The binder, a nanobody, covers a mostly helical surface of a PIN domain-containing protein from Bacteroidota, where hydrophobic side chains lie among charged and polar groups. All structures and outcomes here are computed, and none was measured experimentally.

Target sequence: MSKAFIDTDVILDFMIARGPFAMDAARIFTLSEKKQISICTTGLVFSNAYYVLRKLGTHQKVMEKLSQLARLIDIIALSKASVLQALDSKFGDFEDALQHYAALSENVKTIVTRNVKDFRNSELAVLTPDQYLSSLK

Starting nanobody: DVQLQASGGGSVQAGGSLRLSCVASQNPDSFFWIGWYRQVPGSQRERVALIMLDVTDIAGSVEGRFTISRDNAKNSIYLQMNNLKPEDSAVYYCRAFLRGDYWGQGTQVTVSS

Folding the sequences together gives this model.
């Protein structure tokens, strides 16, 4: 079962139950828990999520939710090689580049993202949450 | 494994109030989020109110009229609905996320003018 890489924004949509893909993101996590799919992300989401969630709760409560997230999704490495590739890339958004090269380094073939156009230079399959769910049918 | 049991729906005249209850099989603070959605026939379910960490999020269409609260000792959340309007008529669902997405059965709210 190949892994799908879930980008930071989709995970944040899931965690705060907002945004255009919040329901689809929750369904993706549910399918992964049932072992029908495999999903991964990088540690970048944890820093971003901490920043967002601290506006909603205390440090301790946020750390508990981040620990909960870490049990739901595989965390792949963001190596120096991936960072150097991202710095040398044509991506307009550096965070997107980091995620792309981390996924590529782990032979992940699919990226699930809020905005497919941000990954237009990617050689991977790039899908929105609803497109990804449809592809599983 | 997670069970959500909603109750408190009914019929009320416009301007009235209702309180919905949802009893969860575990502490509401253990979920990523928990709250209320509603659905009018032929439409998608829409978010009404959520509890996330120490804050609540109330949909703009009901802001100032609805409040959400929790009682962790009773494993319960509540939706207090005041100044009800006919457009609030819908099936109301309790929803939570833990390791997956969980929905309670709906409870009907009907507001007559």
């Amino acid at each position: 079962m190949s892994k799908a890489f879930i980008d930071t924004d989709v995970i944040l949509d899931f965690m705060i139950a907002r945004g255009p893909f919040a329901m689809d993101a929750a369904r993706i996590f549910t399918l992964s828990e049932k072992k029908q799919i495999s999903i991964c992300t990088t540690g970048l989401v944890f820093s971003n999520a901490y920043y967002v969630l601290r506006k909603l709760g205390t440090h301790q409560k946020v750390m508990e939710k981040l620990s909960q997230l870490a049990r739901l999704i595989d965390i792949i490495a963001l190596s120096k090689a991936s960072v150097l590739q991202a710095l040398d890339s044509k991506f307009g958004d550096f965070e997107d580049a980091l995620q792309h090269y981390a996924a590529l380094s782990e032979n992940v073939k699919t990226i699930v993202t809020r905005n497919v156009k941000d990954f237009r230079n990617s050689e991977l399959a790039v899908l929105t949450p609803d497109q990804y769910l449809s592809s599983l049918k | 494994d997670v069970q959500l049991q909603a109750s408190g729906g009914g019929s009320v005249q416009a301007g009235g109030s209702l309180r919905l209850s949802c009893v969860a099989s575990q502490n509401p603070d253990s979920f990523f989020w928990i709250g209320w959605y509603r659905q009018v026939p032929g439409s998608q379910r829409e978010r009404v109110a959520l509890i996330m960490l120490d804050v609540t999020d109330i949909a703009g269409s009901v802001e100032g009229r609805f409040t959400i609260s929790r009682d962790n000792a009773k494993n319960s959340i509540y939706l207090q609905m005041n100044n009800l309007k006919p457009e609030d008529s819908a099936v109301y669902y309790c929803r939570a996320f833990l390791r997956g997405d969980y929905w309670g059965q709906g409870t009907q709210v009907t507001v007559s003018s």

Numbering runs sequentially along each chain and follows no antibody scheme. Each edit is made to the incumbent, the best nanobody so far.

## Design 1: L53V

Q: Binder Leu53 in CDR2 rests against target Leu53, Leu56, Gly57, Lys61 and Lys65. What does L53V do?

A: It gives a poorer predicted binder and is dropped. Valine keeps only target Leu56 and Gly57, and although binder Trp33 and Trp103 gain contacts, binder Asp29 loses its backbone hydrogen bond to target Lys65. Valine is probably too short for this site.

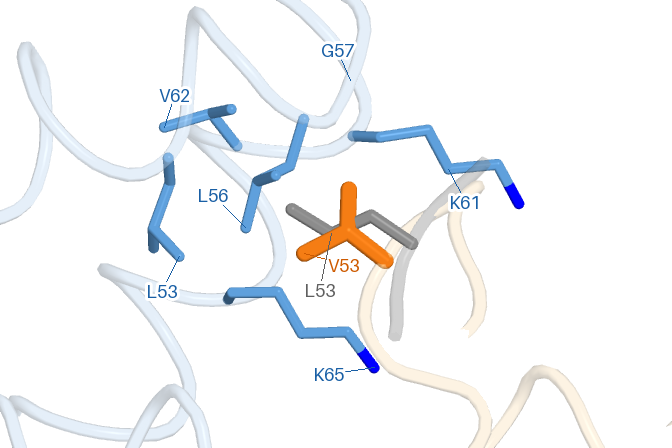
L53V, with the old side chain gray, the new one orange, and target Leu53, Leu56, Gly57, Lys61, Val62 and Lys65 blue. Throughout, dashed lines are the polar contacts of just the one model drawn; the text goes by what most predictions agree on, which may be fewer bonds.

## Design 2: F97Y

Q: Binder Phe97 in CDR3 touches target Phe14, Ala26 and Phe29. How does F97Y, which adds a hydroxyl, fare?

A: This is a better predicted binder and becomes the incumbent. Tyrosine still touches target Phe14 and Ala26, and hydrogen-bonds to the Ala26 and Thr30 backbones and the Thr30 side chain. These bonds seem to outweigh contacts lost nearby.

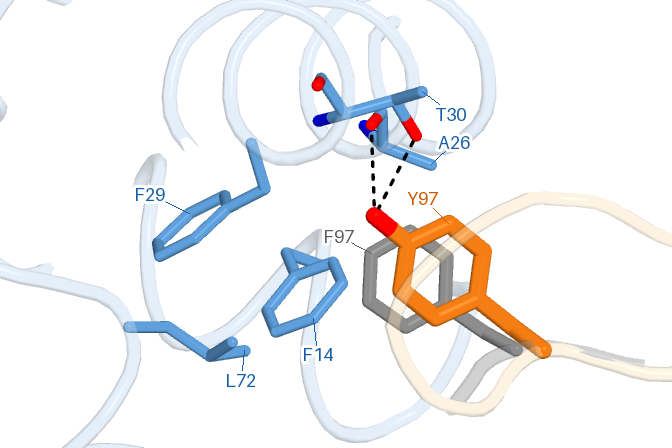
F97Y beside target Phe14, Ala26, Phe29 and Thr30.

## Design 3: V55R

Q: Binder Val55 in CDR2 leans on target Leu56. What comes of the long, charged side chain of V55R?

A: Predicted binding is about the same, so the incumbent stays. Arginine meets target Leu56 as valine does and finds no new partner.

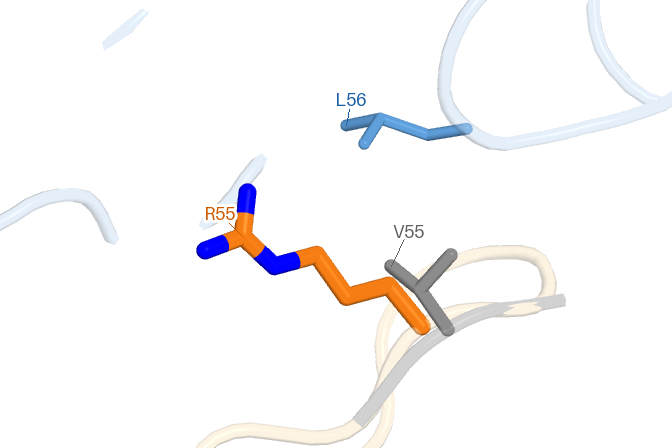
V55R next to target Leu56.

## Design 4: Y97N

Q: Binder Tyr97 touches target Phe14 and Ala26 and hydrogen-bonds to Ala26 and Thr30. What happens when Y97N removes the ring?

A: The result is a comparable predicted binder, and tyrosine stays. Asparagine touches target Phe14 and bonds to its backbone, while binder Ser30 and Phe32 gain contacts that may offset the loss.

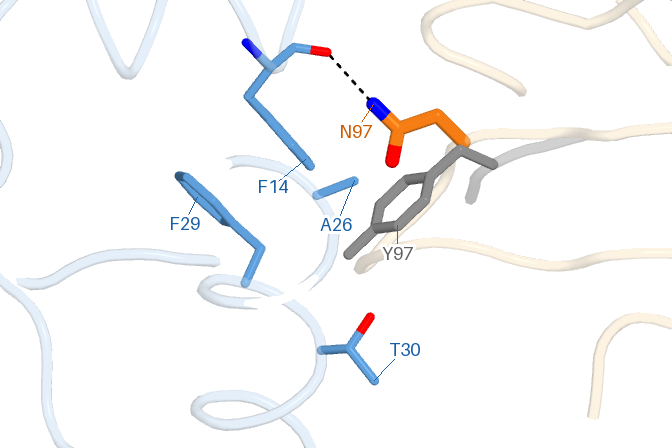
Y97N among target Phe14, Ala26, Phe29 and Thr30.

## Design 5: M52V+L53I

Q: In CDR2, binder Met52 touches target Ile16, and binder Leu53 meets target Leu53, Leu56, Lys61 and Lys65. How does M52V+L53I compare?

A: The pair makes a better predicted binder, and both edits carry forward. Valine touches target Leu56 as well as Ile16, and isoleucine keeps leucine's partners. Beta-branched side chains may fit this hydrophobic patch more snugly, but neither edit can be credited alone.

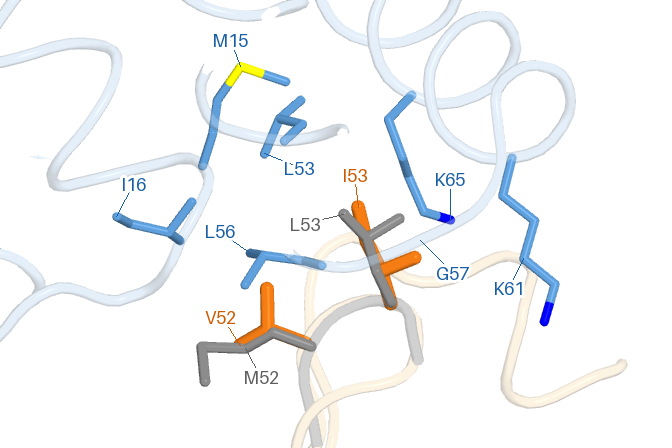
M52V+L53I with target Ile16, Leu53, Leu56, Lys61 and Lys65.

## Design 6: L50V

Q: Binder Leu50 in CDR2 only grazes target Ala17. What follows from L50V?

A: A poorer predicted binder results, so leucine stays. Valine's contact is just as faint, but binder Asp29 loses a salt bridge to target Lys61, and binder Arg47 and Tyr97 lose bonds to the target backbone. Leucine may help position other interface residues.

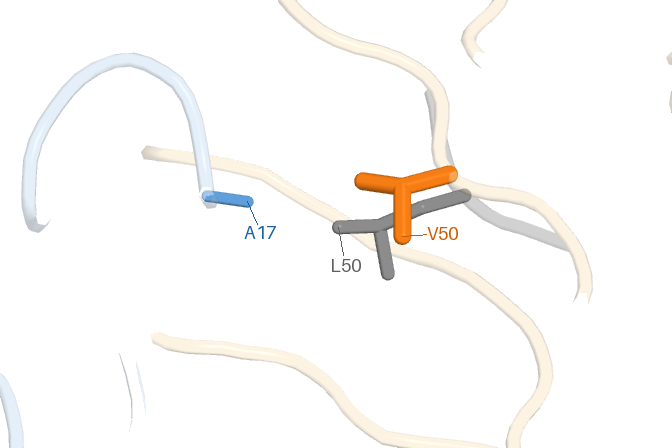
L50V near target Ala17.

## Design 7: F32N

Q: Binder Phe32 in CDR1 nestles among target Phe14, Met15, Gln68 and Leu72. What is the effect of F32N?

A: The design is a far poorer predicted binder and is set aside. Asparagine merely brushes target Phe14, Met15, Lys65 and Gln68, and binder Arg47 loses its bond to target Ala17. A small polar amide probably cannot cover this largely hydrophobic surface.

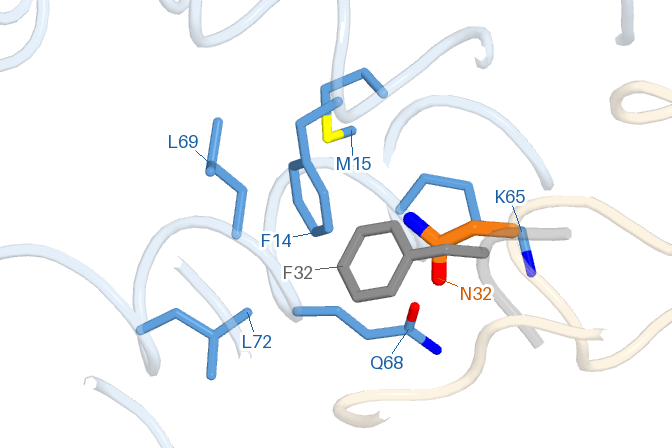
F32N amid target Phe14, Met15, Lys65, Gln68 and Leu72.

## Design 8: T56F

Q: Binder Thr56 in CDR2 has no lasting contact with the target. What does an aromatic ring do here, in T56F?

A: Predicted binding hardly changes, and threonine stays. Phenylalanine finds no consistent partner either, presumably because the position lies outside the interface.

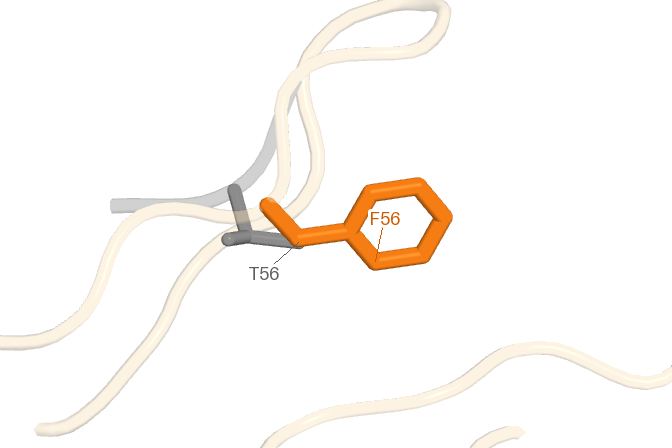
T56F, with no target residue near enough to draw.

## Design 9: I53W

Q: Binder Ile53 sits against target Leu53, Leu56, Lys61 and Lys65. How does the site respond to I53W?

A: Tryptophan makes a much poorer predicted binder and is dropped. It keeps those partners, reaches target Val62 and bonds to the Met15 backbone. However, binder Asp54 loses its backbone bond with target Leu56 and its contact with Lys61, and binder Tyr97 loses its bond to target Ala26. The bulky ring may displace its neighbours.

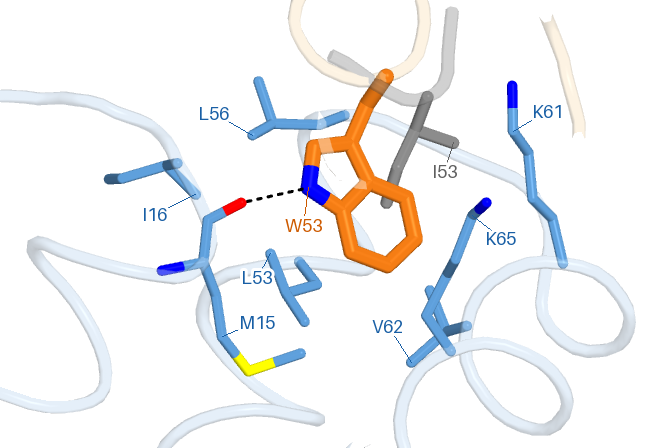
I53W with target Met15, Leu53, Leu56, Lys61, Val62 and Lys65.

## Design 10: F31L

Q: Binder Phe31 in CDR1 hydrogen-bonds through its backbone to target Lys65. Where does F31L leave the design?

A: It is a far poorer predicted binder, and the incumbent stands. The backbone bond persists, while binder Tyr97 loses its bond to target Ala26. The local contacts do not explain so large a drop.

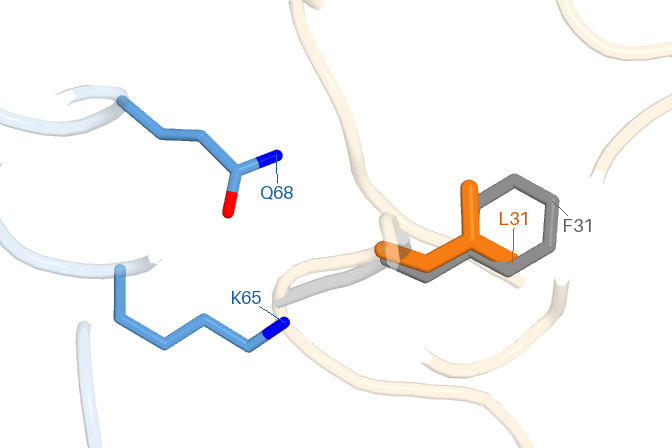
F31L beside target Lys65 and Gln68.

## Design 11: V55Q

Q: Binder Val55 touches target Leu56. What does the neutral amide of V55Q bring?

A: This is a similar predicted binder, so the edit is not kept. Glutamine also touches only target Leu56, a contact that seems to tolerate quite different side chains.

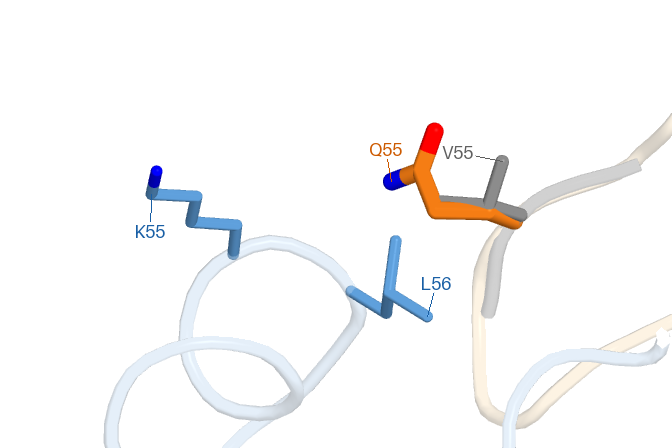
V55Q near target Lys55 and Leu56.

## Design 12: V55R

Q: Binder Val55 still rests on target Leu56. How does V55R fare in an incumbent carrying M52V+L53I?

A: This time it yields a better predicted binder, the new incumbent. Arginine keeps target Leu56 and adds a hydrogen bond to the Ile16 backbone. The edited neighbours may give it an approach that is unavailable in design 3.

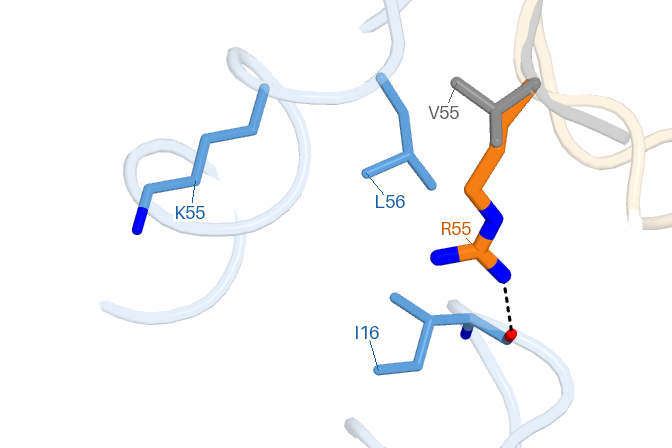
V55R with target Ile16, Lys55 and Leu56.

## Design 13: Y97N

Q: Binder Tyr97 lies against target Phe14 and Ala26, bonding to Ala26 and Thr30. What does Y97N do alongside the CDR2 edits?

A: Here it makes a poorer predicted binder, and tyrosine remains. Asparagine again touches target Phe14 and bonds to its backbone. Despite gains elsewhere, binder Val52 loses target Leu56 and binder Arg55 loses its bond to target Ile16. Neither contact is there to lose in design 4, which may explain the difference.

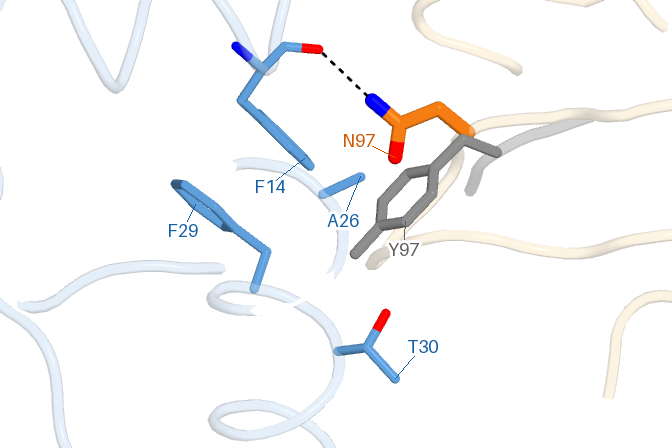
Y97N beside target Phe14, Ala26, Phe29 and Thr30.

## Design 14: F31W

Q: Binder Phe31 holds target Lys65 by a backbone hydrogen bond. What comes of enlarging the ring with F31W?

A: A much poorer predicted binder emerges and is discarded. As with leucine, the backbone bond survives and binder Tyr97 loses its bond to target Ala26. An indirect shift in the nanobody's seating is possible.

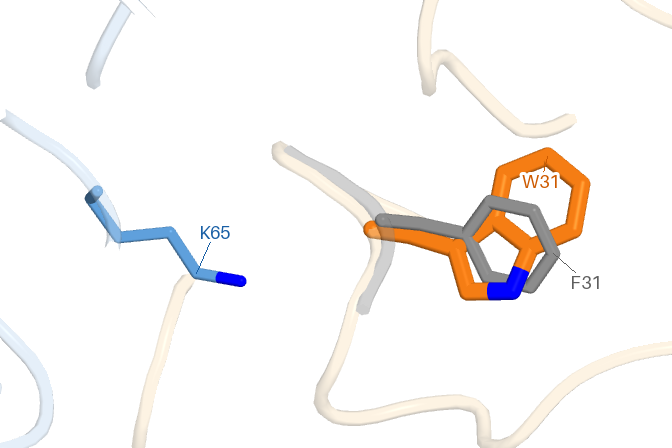
F31W next to target Lys65.

## Design 15: F31D

Q: Binder Phe31 meets target Lys65 through its backbone. How does a negative charge, from F31D, compare?

A: The design is a poorer predicted binder and is not kept. Aspartate retains the backbone bond but forms no salt bridge. Contacts elsewhere reshuffle, with binder Ser30 losing its bond to target Gln68, and no single cause stands out.

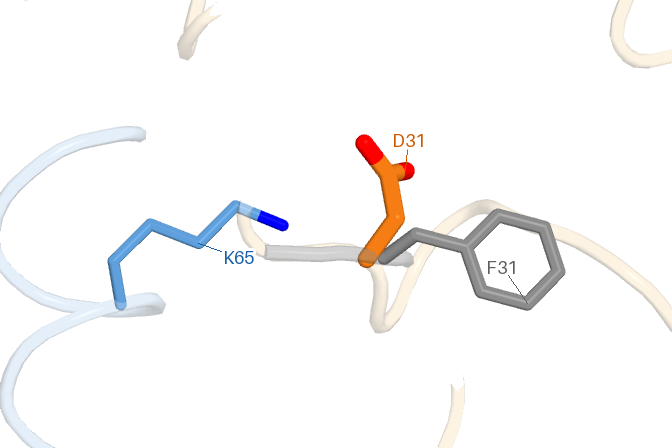
F31D near target Lys65.

## Design 16: F31S

Q: The backbone of binder Phe31 bonds to target Lys65. What happens with the small, polar side chain of F31S?

A: Serine gives a better predicted binder, which becomes the incumbent. The backbone bond remains, binder Phe32 trades target Leu72 for Lys65, and binder Trp33 gains target Ile16. Binder Val52 loses target Leu56 and binder Arg55 its bond to target Ile16, so those contacts appear dispensable here. A small neutral residue may let CDR1 settle differently, though size alone cannot explain why phenylalanine beats leucine.

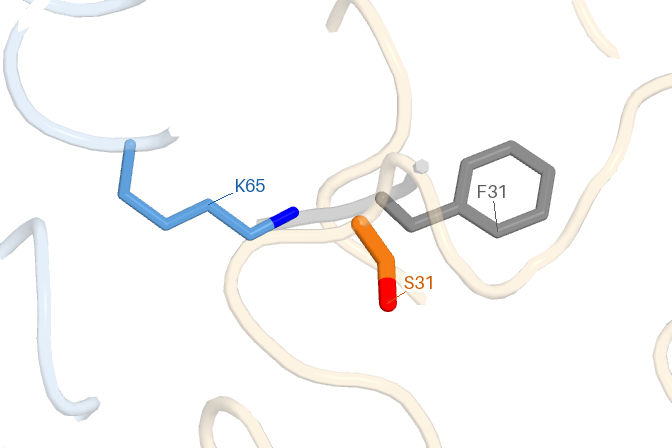
F31S beside target Lys65.

## Design 17: D101T

Q: Binder Asp101 in CDR3 touches target Ala26, and its backbone bonds to target Thr30. What does D101T change?

A: It produces a far poorer predicted binder, so aspartate stays. Threonine keeps both contacts, while changes elsewhere include binder Arg55 losing a backbone bond with target Leu56. The local contacts leave the drop unexplained; aspartate may support the shape of CDR3.

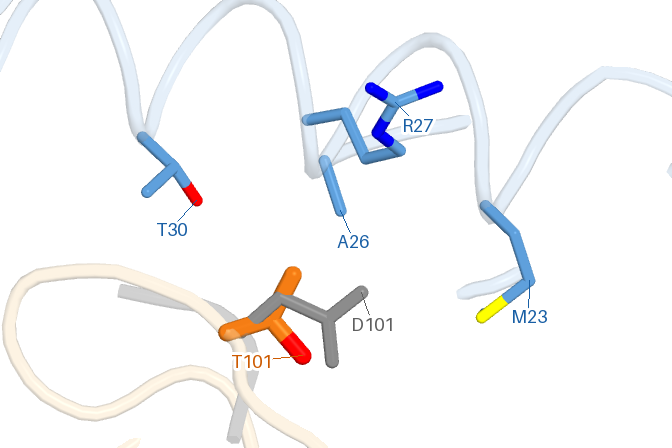
D101T with target Met23, Ala26, Arg27 and Thr30.

## The overall best design

Design 16, carrying F31S+M52V+L53I+V55R+F97Y, is a far better predicted binder than the starting nanobody, and its interface is modelled with confidence.

Final sequence: DVQLQASGGGSVQAGGSLRLSCVASQNPDSSFWIGWYRQVPGSQRERVALIVIDRTDIAGSVEGRFTISRDNAKNSIYLQMNNLKPEDSAVYYCRAYLRGDYWGQGTQVTVSS

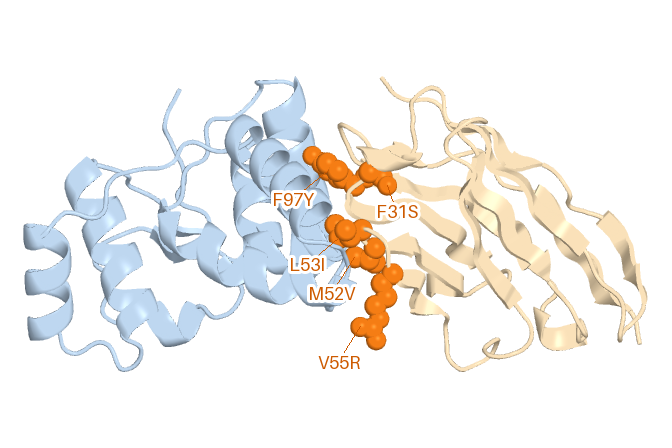
The whole final complex, with the target pale blue, the binder pale orange and the side chains that differ from the start as orange spheres.

## What this target wants

The predictions favor hydrophobic side chains of the right size, backed by hydrogen bonds to the target backbone. Binder Phe32 supplies a ring for target Phe14 and Met15. Binder position 53 suits a medium aliphatic residue against target Leu53, Leu56, Lys61 and Lys65, with binder Ile53 plus Val52 the best pairing tried. Binder Tyr97 offers both ring and hydroxyl, and in the final model it bonds to target Glu33 and the Phe29 backbone. Binder Trp33, Arg47 and Asp54 also bond to the target backbone, though no edit tests them.

Around this core, the predictions favor binder Ser31, Leu50 and Asp101, and Arg55 once M52V+L53I is present. They argue against asparagine at binder position 32, valine or tryptophan at 53, and leucine, tryptophan or aspartate at 31. They also warn against L50V and D101T, which lower predicted binding even though the edited residue's own contacts stay the same.